Replacements in an antibody Fv against a zebrafish C2orf76 homolog

The surface this antibody covers is made mostly of short helices and a loop, with a cluster of charged side chains beside a more hydrophobic patch. It belongs to the UPF0538 protein C2orf76 homolog of Danio rerio.

Target sequence: MMCDRAVLTVRLVRSFEHRNFKPLVFKDVNLDQTVDEFISFVKQDISVRAGLPPPFRKFDYDTLKIIHQAHGAKTNELVMSLEDDEKLILREGCRLRACGVANETELAFFKMTDYIKFKADPHSEW

Starting Fv: VH: QVQLQESGPGLVKPSQTLSLTCSFSGFSTSISDMSFGWIRQPSGKGLEWLAHISLVGHTHYNPSLKSRLTISKDTSKNQVSLKITSVTAADTAVYFCARENNFYYNFDSWGQGTLVTVSS VL: DIQMTQSTSSLSASVGDRVTITCRASQSIGSRLNWYQQKPGKAVKLLIYWASFLQSGVPSRFSGSGSGTDYTLTISSLQQEDFATYFCQQHRSGTPTFGQGTKLEIK

In silico complex, binder last:
Amino acid sequence: MMCDRAVLTVRLVRSFEHRNFKPLVFKDVNLDQTVDEFISFVKQDISVRAGLPPPFRKFDYDTLKIIHQAHGAKTNELVMSLEDDEKLILREGCRLRACGVANETELAFFKMTDYIKFKADPHSEW
Amino acid sequence: QVQLQESGPGLVKPSQTLSLTCSFSGFSTSISDMSFGWIRQPSGKGLEWLAHISLVGHTHYNPSLKSRLTISKDTSKNQVSLKITSVTAADTAVYFCARENNFYYNFDSWGQGTLVTVSS
Amino acid sequence: DIQMTQSTSSLSASVGDRVTITCRASQSIGSRLNWYQQKPGKAVKLLIYWASFLQSGVPSRFSGSGSGTDYTLTISSLQQEDFATYFCQQHRSGTPTFGQGTKLEIK
């Protein structure tokens, strides 16, 4: 029997520059659902989740990316890698399992336009 | 920089199968990690998306063309192909292949197009 | 399917003019919008992605803006090489759709 239930951590990213994020744990996640379905589920959960600060509740998250800890990452800081976007960003229409999501996978959930601006940071730092 | 070139029959008779090939070349030439689409443009008309093949080989088709379309990727030849069955005059168009950026969901490199005319 | 409408099919302008081309979606697309330039005999060129980000190699006189259902492409000072047809394209749904195009002609 294929087990399709997973525990996922979703890191809500409010700001890349200020490292303003909150991890949420989702249990019993069906990995055979689509990315679109999971995004909708997470957004609905955020809207009613107790203890989540209001700025995290109203932010327009639109994109999920698998988190791999960057080489040389500092203690107590989970820095999202800026590499391998084509492979690690979950494509809309794809199923979670087919996109490489497995049990205990960590995902960043963010606004794509903020991410694009942040990636250009070395070009715009002054 | 990706270079794409469409190749097709030019003229096809009604009810036949139209076969198109897109050849890929560039500095880094493997298409195994790339996504592609086919778009067409009838004379004097807008662009119509036809099909997509993802980097892992998943295919998606324009529902208005139903099951007449088949897209495939041949990594050994660095080629992407499109077949359209049971063609009519309505399939007369310039056909483009394009590389799709998985990350941004855009068509960031296009071929110059190949004209296909469906006529008796 | 999400319909993309470019209400202006043809636009006349002179070199040096500021030109704005509009595109409307039949429902909100959350900035999932690209702009393309098409010239006869040339490969279609991506200009703007995610509504407002300039593709590498595209001149800075091109810019994009908008949100929800309404989007614009602006050329701040029109050059001779900018006379072309411009298409918007949405990627909110799994079926990408294009606007009908706006042809920019020499006045």

All structures and binding effects here are model predictions, and experiments might show something different. Binder residues carry H: for the heavy chain or L: for the light, and target residues have no prefix. Numbering is sequential along each chain. Each trial alters the parent, meaning the best design so far.

1. Problem: In CDR-H3, H:F103 rests against D85, E86, I89, M112 and Y115. What does H:F103D do?

Solution: Computed binding goes down sharply, and the starting design remains the parent. The variant cannot be placed reliably, so its contacts are unknown. A carboxylate beside D85 and E86 is probably repelled.

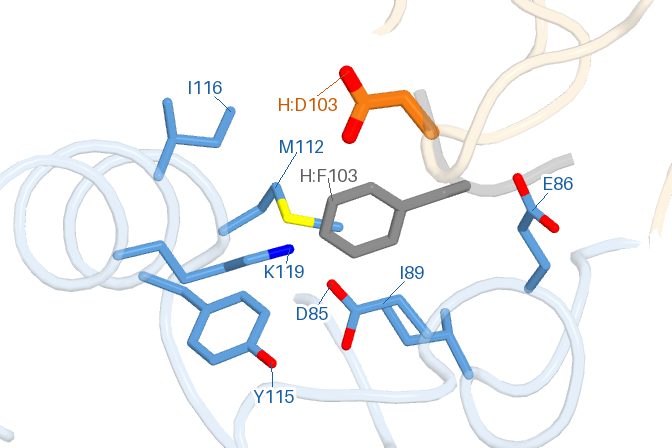
H:F103D near D85, E86, I89 and M112, with the old side chain gray, the new one orange and target residues blue. Throughout, dashed lines are the polar contacts of just the one model drawn; the discussion ignores those that don't recur across predictions.

2. Problem: H:V56 in CDR-H2 has no stable target contact, while H:F103 lies against the patch around D85 and M112. How does H:V56N+H:F103P fare?

Solution: It is a far better predicted binder and becomes the parent. Proline keeps contact with D85, E86 and I89, and H:N56 stays unengaged. H:Y104 now meets M112 and hydrogen-bonds to D85 and K119. A compact, rigid proline may help position that tyrosine, though neither replacement is tested alone.

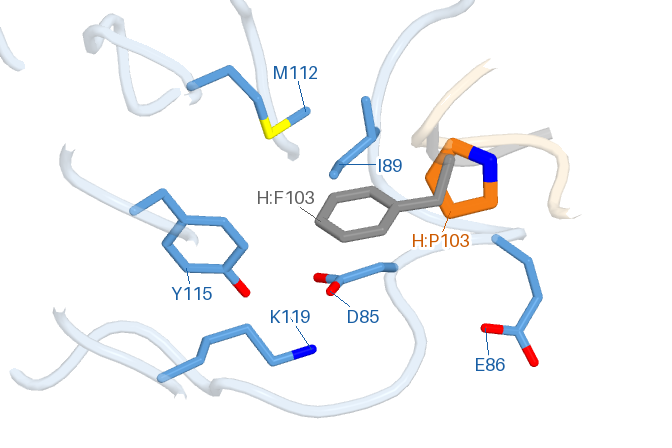
H:F103P with D85, E86, I89, M112 and K119.

3. Problem: H:S54 in CDR-H2 makes no lasting contact. What follows from H:S54H?

Solution: The predicted effect is positive, and histidine is carried forward. It grazes E86 and R91, while H:Y105 gains packing against E92 and L:W50 against D62. The larger polar ring plausibly fills space beside the charged cluster.

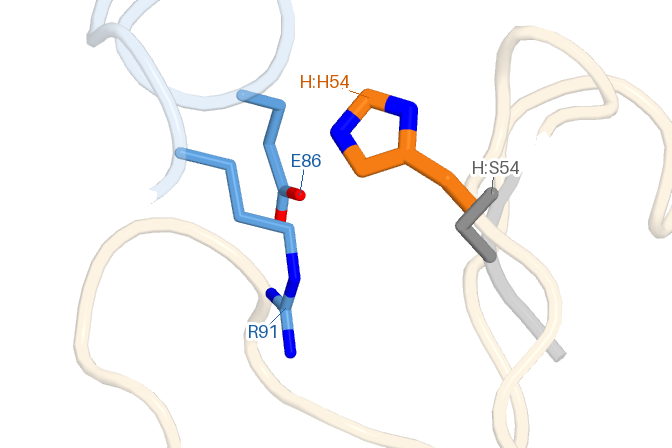
H:S54H beside E86 and R91.

4. Problem: H:H60 in CDR-H2 brushes G93. What is the effect of H:H60S?

Solution: Computed binding hardly moves, so the parent stays. Serine loses the contact, H:H58 picks up C94, and the salt bridge from L:R32 to E92 disappears. The light touch on G93 seems to contribute little.

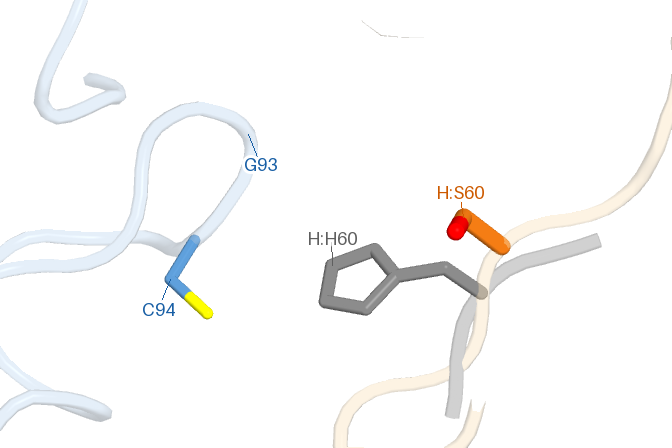
H:H60S near G93 and C94.

5. Problem: H:T29 in CDR-H1 has no regular partner, and H:N102 in CDR-H3 hydrogen-bonds to R91 and the E86 backbone. What does H:T29L+H:N102S do?

Solution: Predicted affinity is about the same, and neither is kept. Leucine reaches E86, while serine bonds to R91 but releases the E86 backbone. H:R99 gains a salt bridge to E86 as H:L55 loses its packing there, so gains may offset losses.

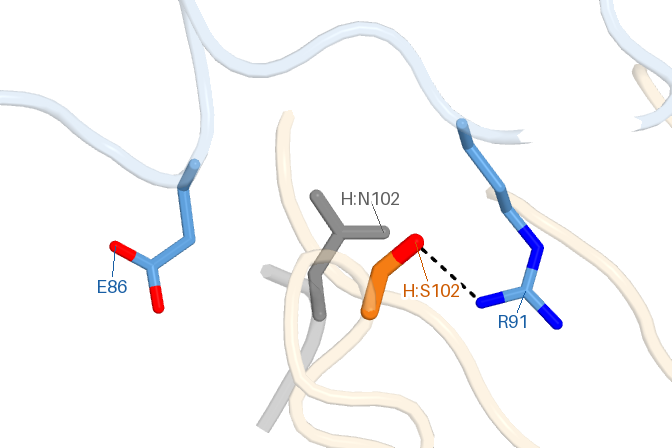
H:N102S with E86 and R91.

6. Problem: In CDR-H2, H:H54 skims E86 and R91, and H:L55 leans on E86. How does H:H54D+H:L55Q compare?

Solution: The pair is expected to reduce affinity and is dropped. Aspartate only grazes R91. Glutamine bonds to the E86 backbone, but H:N102 loses its own bond there, as does H:N56 at A98. An acid near E86 or the missing leucine packing could be responsible.

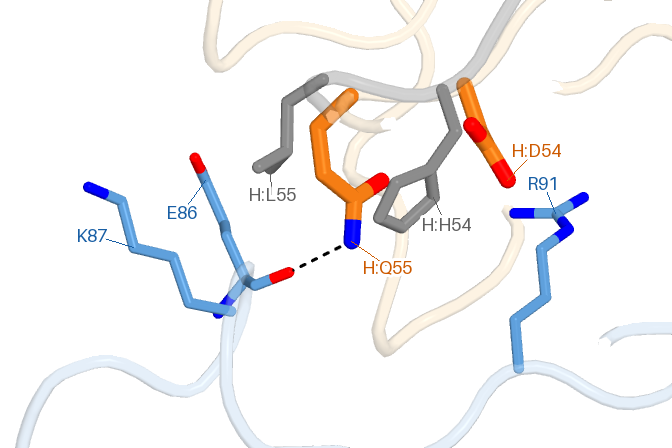
H:H54D+H:L55Q near E86, K87 and R91.

7. Problem: H:D33 in CDR-H1 only just reaches K87 in this parent, and framework residue L:Y49 sits against I116. What happens with H:D33Q+L:Y49M?

Solution: Computed binding goes down, so the parent stands. Glutamine packs against K87 and hydrogen-bonds to it, and methionine still meets I116, but H:Y105 and L:W50 lose their packing with E92 and D62, respectively. The cost may come from removing a charge near K87, an aromatic ring beside L:W50, or both.

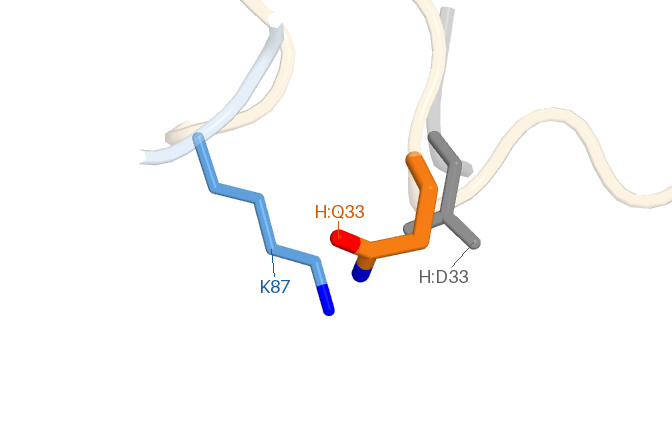
H:D33Q beside K87.

8. Problem: H:H52 in CDR-H2 lies against R91. Does H:H52Q change anything?

Solution: The predicted effect is neutral, and histidine stays. Glutamine makes only marginal contact with R91. H:H58 gains a bond to the G93 backbone, while bonds to the E86 and A98 backbones lapse. Ring packing at this position appears dispensable.

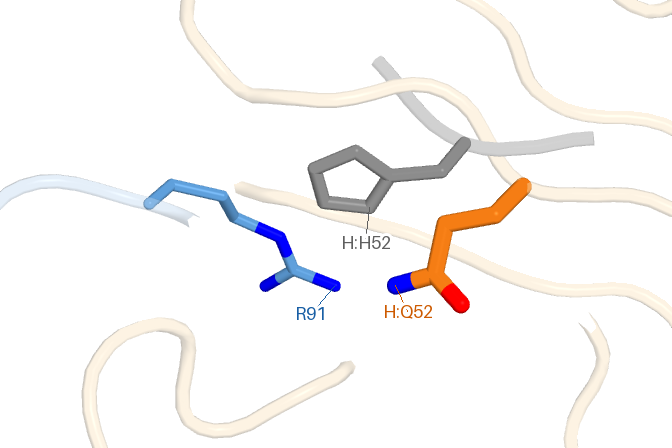
H:H52Q beside R91.

9. Problem: H:H58 in CDR-H2 rests on A98. In CDR-L3, L:S93 hydrogen-bonds to D36 and, through its backbone, to E92, while L:P96 has no consistent contact. What comes of H:H58E+L:S93G+L:P96F?

Solution: The combination is predicted to boost binding and becomes the parent. Glutamate packs against C94 and A98 and bonds to the R95 backbone. Glycine keeps only the E92 bond, and phenylalanine brushes R91. H:H52 now bonds to R91 in place of H:N102, H:H54 meets C94, and H:H60 bonds to the G93 backbone. CDR-H2 seems to fit the target loop more closely, but no single replacement can take the credit.

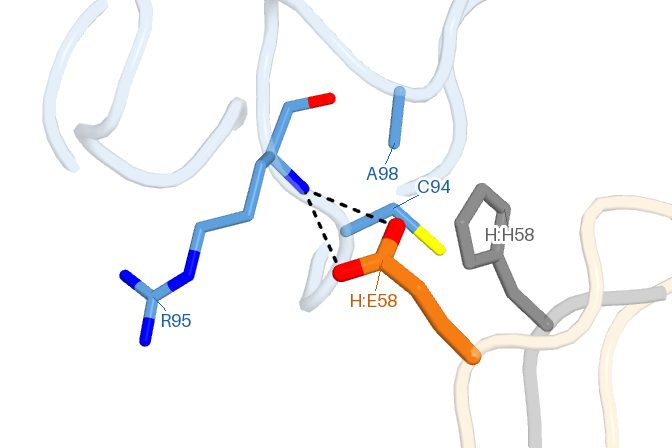
H:H58E with C94, R95 and A98.

10. Problem: The backbone of L:G94 in CDR-L3 hydrogen-bonds to R91. How does L:G94N fare?

Solution: Computed binding holds roughly level, and glycine remains. Asparagine bonds to R91 and packs against it, and H:N102 regains its R91 bond. H:D33, H:H52 and H:H54 lose packing, which may cancel those gains.

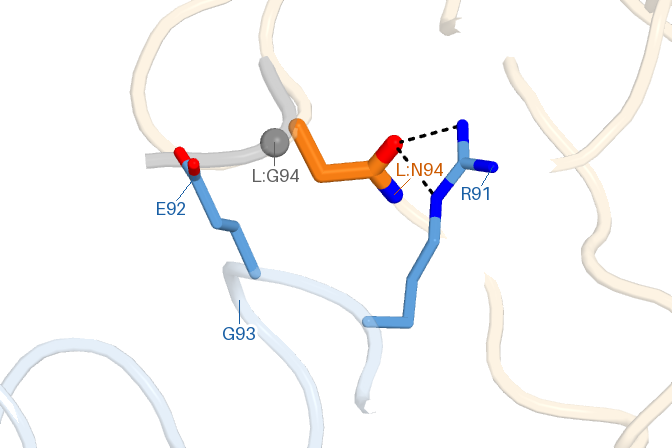
L:G94N near R91, E92 and G93.

11. Problem: H:D33 now forms a salt bridge with K87, H:N102 bonds to the E86 backbone, and the L:G93 backbone bonds to E92. What does H:D33E+H:N102S+L:G93N do?

Solution: Expected affinity is essentially unchanged, and the parent is retained. Glutamate preserves the salt bridge, serine only skims E86 and R91, and asparagine keeps the E92 bond while reaching D36. Conserving the charge and the backbone bond may explain the tolerance.

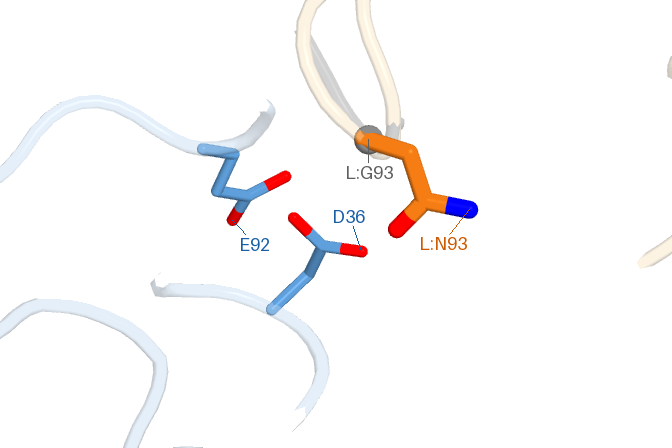
L:G93N with D36 and E92.

12. Problem: H:E58 contacts C94 and A98 and bonds to the R95 backbone. What follows from H:E58V?

Solution: The variant is a comparable predicted binder and is not adopted. Valine retains only the packing against C94. This suggests that neither the glutamate's charge nor its hydrogen bond is needed to sustain the gain of trial 9.

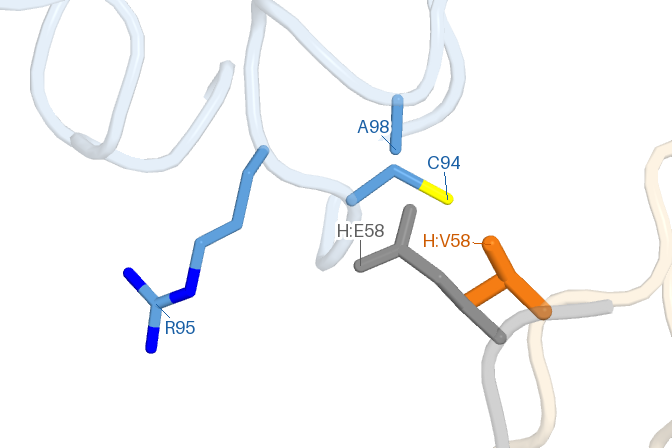
H:E58V near C94, R95 and A98.

13. Problem: In CDR-L3, L:R92 lightly touches E92, to which the L:G93 backbone bonds. How does L:R92H+L:G93R compare?

Solution: Computed binding stays much the same, and neither is kept. Histidine likewise grazes E92, and the new arginine lies against D36 with the backbone bond intact. Neither arginine forms a salt bridge to the target, which may be why moving the charge matters little.

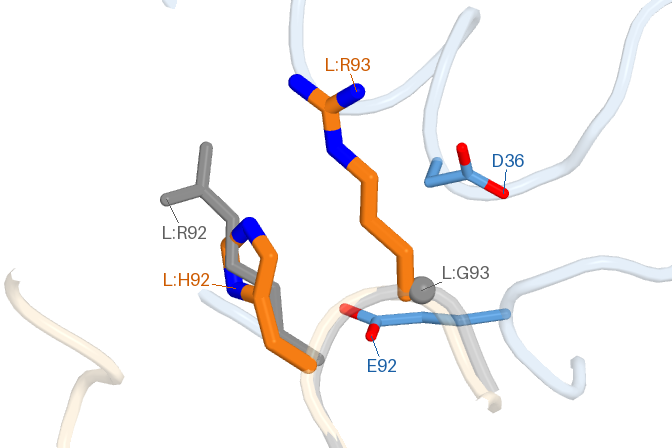
L:R92H+L:G93R beside D36 and E92.

14. Problem: L:G94 has no side chain and engages R91 through its backbone. What happens with L:G94Y?

Solution: There is no clear predicted effect, so the parent stays. Tyrosine spreads over D36, E92 and G93, but the backbone bond to R91 goes, along with the salt bridge from L:R32 to E92. The added packing probably just compensates for lost polar contacts.

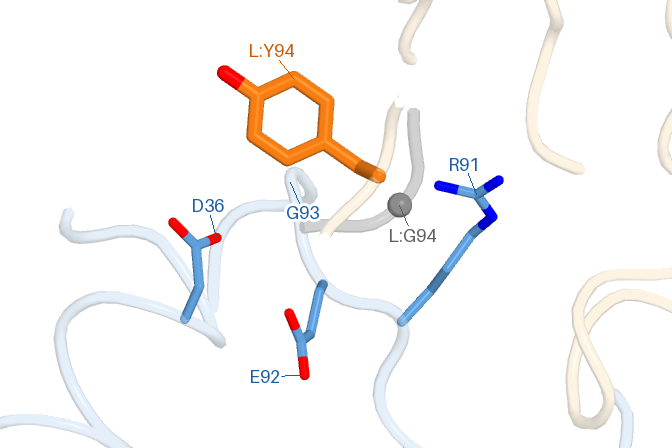
L:G94Y with D36, R91, E92 and G93.

15. Problem: H:P103 sits against D85 and I89, and L:R92 brushes E92. What is the effect of H:P103R+L:R92K?

Solution: Predicted binding is about level, and the pair is set aside. Lysine still only brushes E92. Arginine packs against D85 and E86 and forms a salt bridge with E86, but it also approaches the positive K119. Attraction and repulsion may balance.

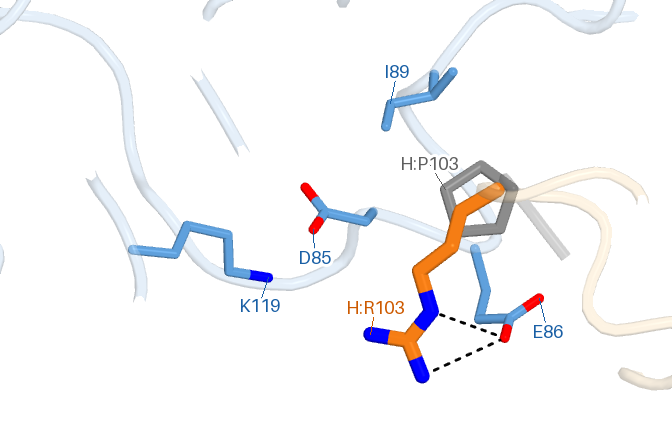
H:P103R among D85, E86, I89 and K119.

16. Problem: H:H52 packs against R91 and bonds to it, H:L55 grazes E86, and H:N102 bonds to the E86 backbone. How does H:H52D+H:L55Y+H:N102K fare?

Solution: Computed binding is little changed, and the parent stands. Aspartate forms a salt bridge with R91, tyrosine covers E86 and K87, and lysine keeps the backbone bond while lying against E86 and R91. H:D33 loses its salt bridge to K87, so one ion pair may simply be traded for another.

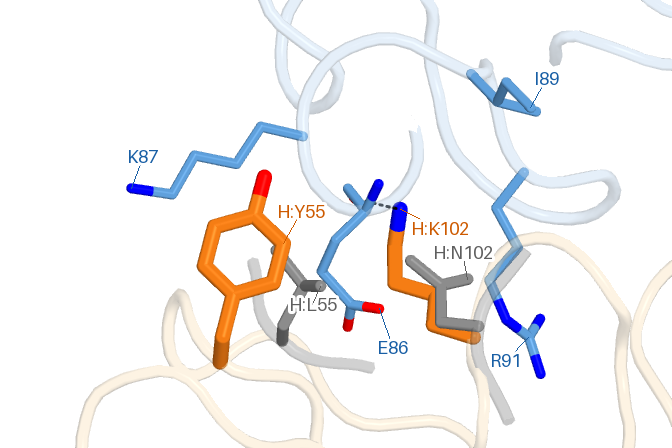
H:L55Y+H:N102K near E86, K87, I89 and R91.

The best design overall is that of trial 9, a far better predicted binder than the start, with a confidently modelled interface. It carries H:S54H+H:V56N+H:H58E+H:F103P+L:S93G+L:P96F.

Final Fv: VH: QVQLQESGPGLVKPSQTLSLTCSFSGFSTSISDMSFGWIRQPSGKGLEWLAHIHLNGETHYNPSLKSRLTISKDTSKNQVSLKITSVTAADTAVYFCARENNPYYNFDSWGQGTLVTVSS VL: DIQMTQSTSSLSASVGDRVTITCRASQSIGSRLNWYQQKPGKAVKLLIYWASFLQSGVPSRFSGSGSGTDYTLTISSLQQEDFATYFCQQHRGGTFTFGQGTKLEIK

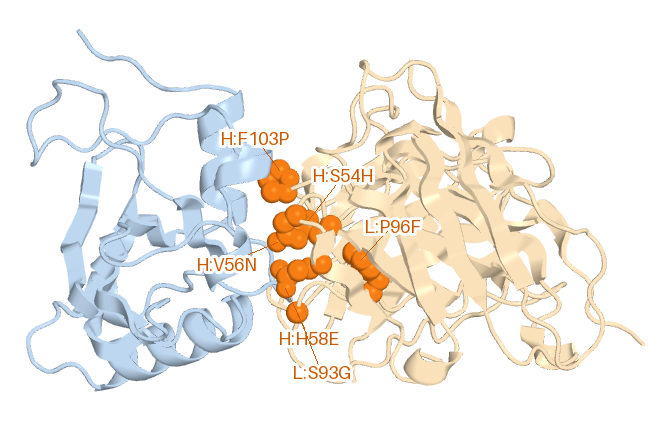
The whole final complex, with the target pale blue, the binder pale orange and side chains that differ from the start as orange spheres.

The predictions favor a binder that meets the charged cluster with opposite charges and the hydrophobic patch with aromatic rings. H:D33 pairs with K87, H:E100 with R91 and L:R32 with E92, while H:Y105 lies across R91 and E92. H:Y104, L:Y49, L:W50 and L:F53 cover the helix around I116. Most of these are never replaced, so their importance is inferred from contacts.

At H:103, the predictions favor proline, introduced together with H:N56, and tolerate arginine. Along CDR-H2 they favor histidine at H:54 and side chains that fit the stretch from R91 to A98, with glutamate or valine serving at H:58. Positions L:92 to L:94 accept varied side chains, but extra contacts there bring no predicted gain.

The clearest thing to avoid is aspartate at H:103, beside D85 and E86. The predictions also disfavor H:H54D+H:L55Q and H:D33Q+L:Y49M, so the safer choices are a hydrophobic or aromatic side chain at H:55, an acid at H:33 and tyrosine at L:49.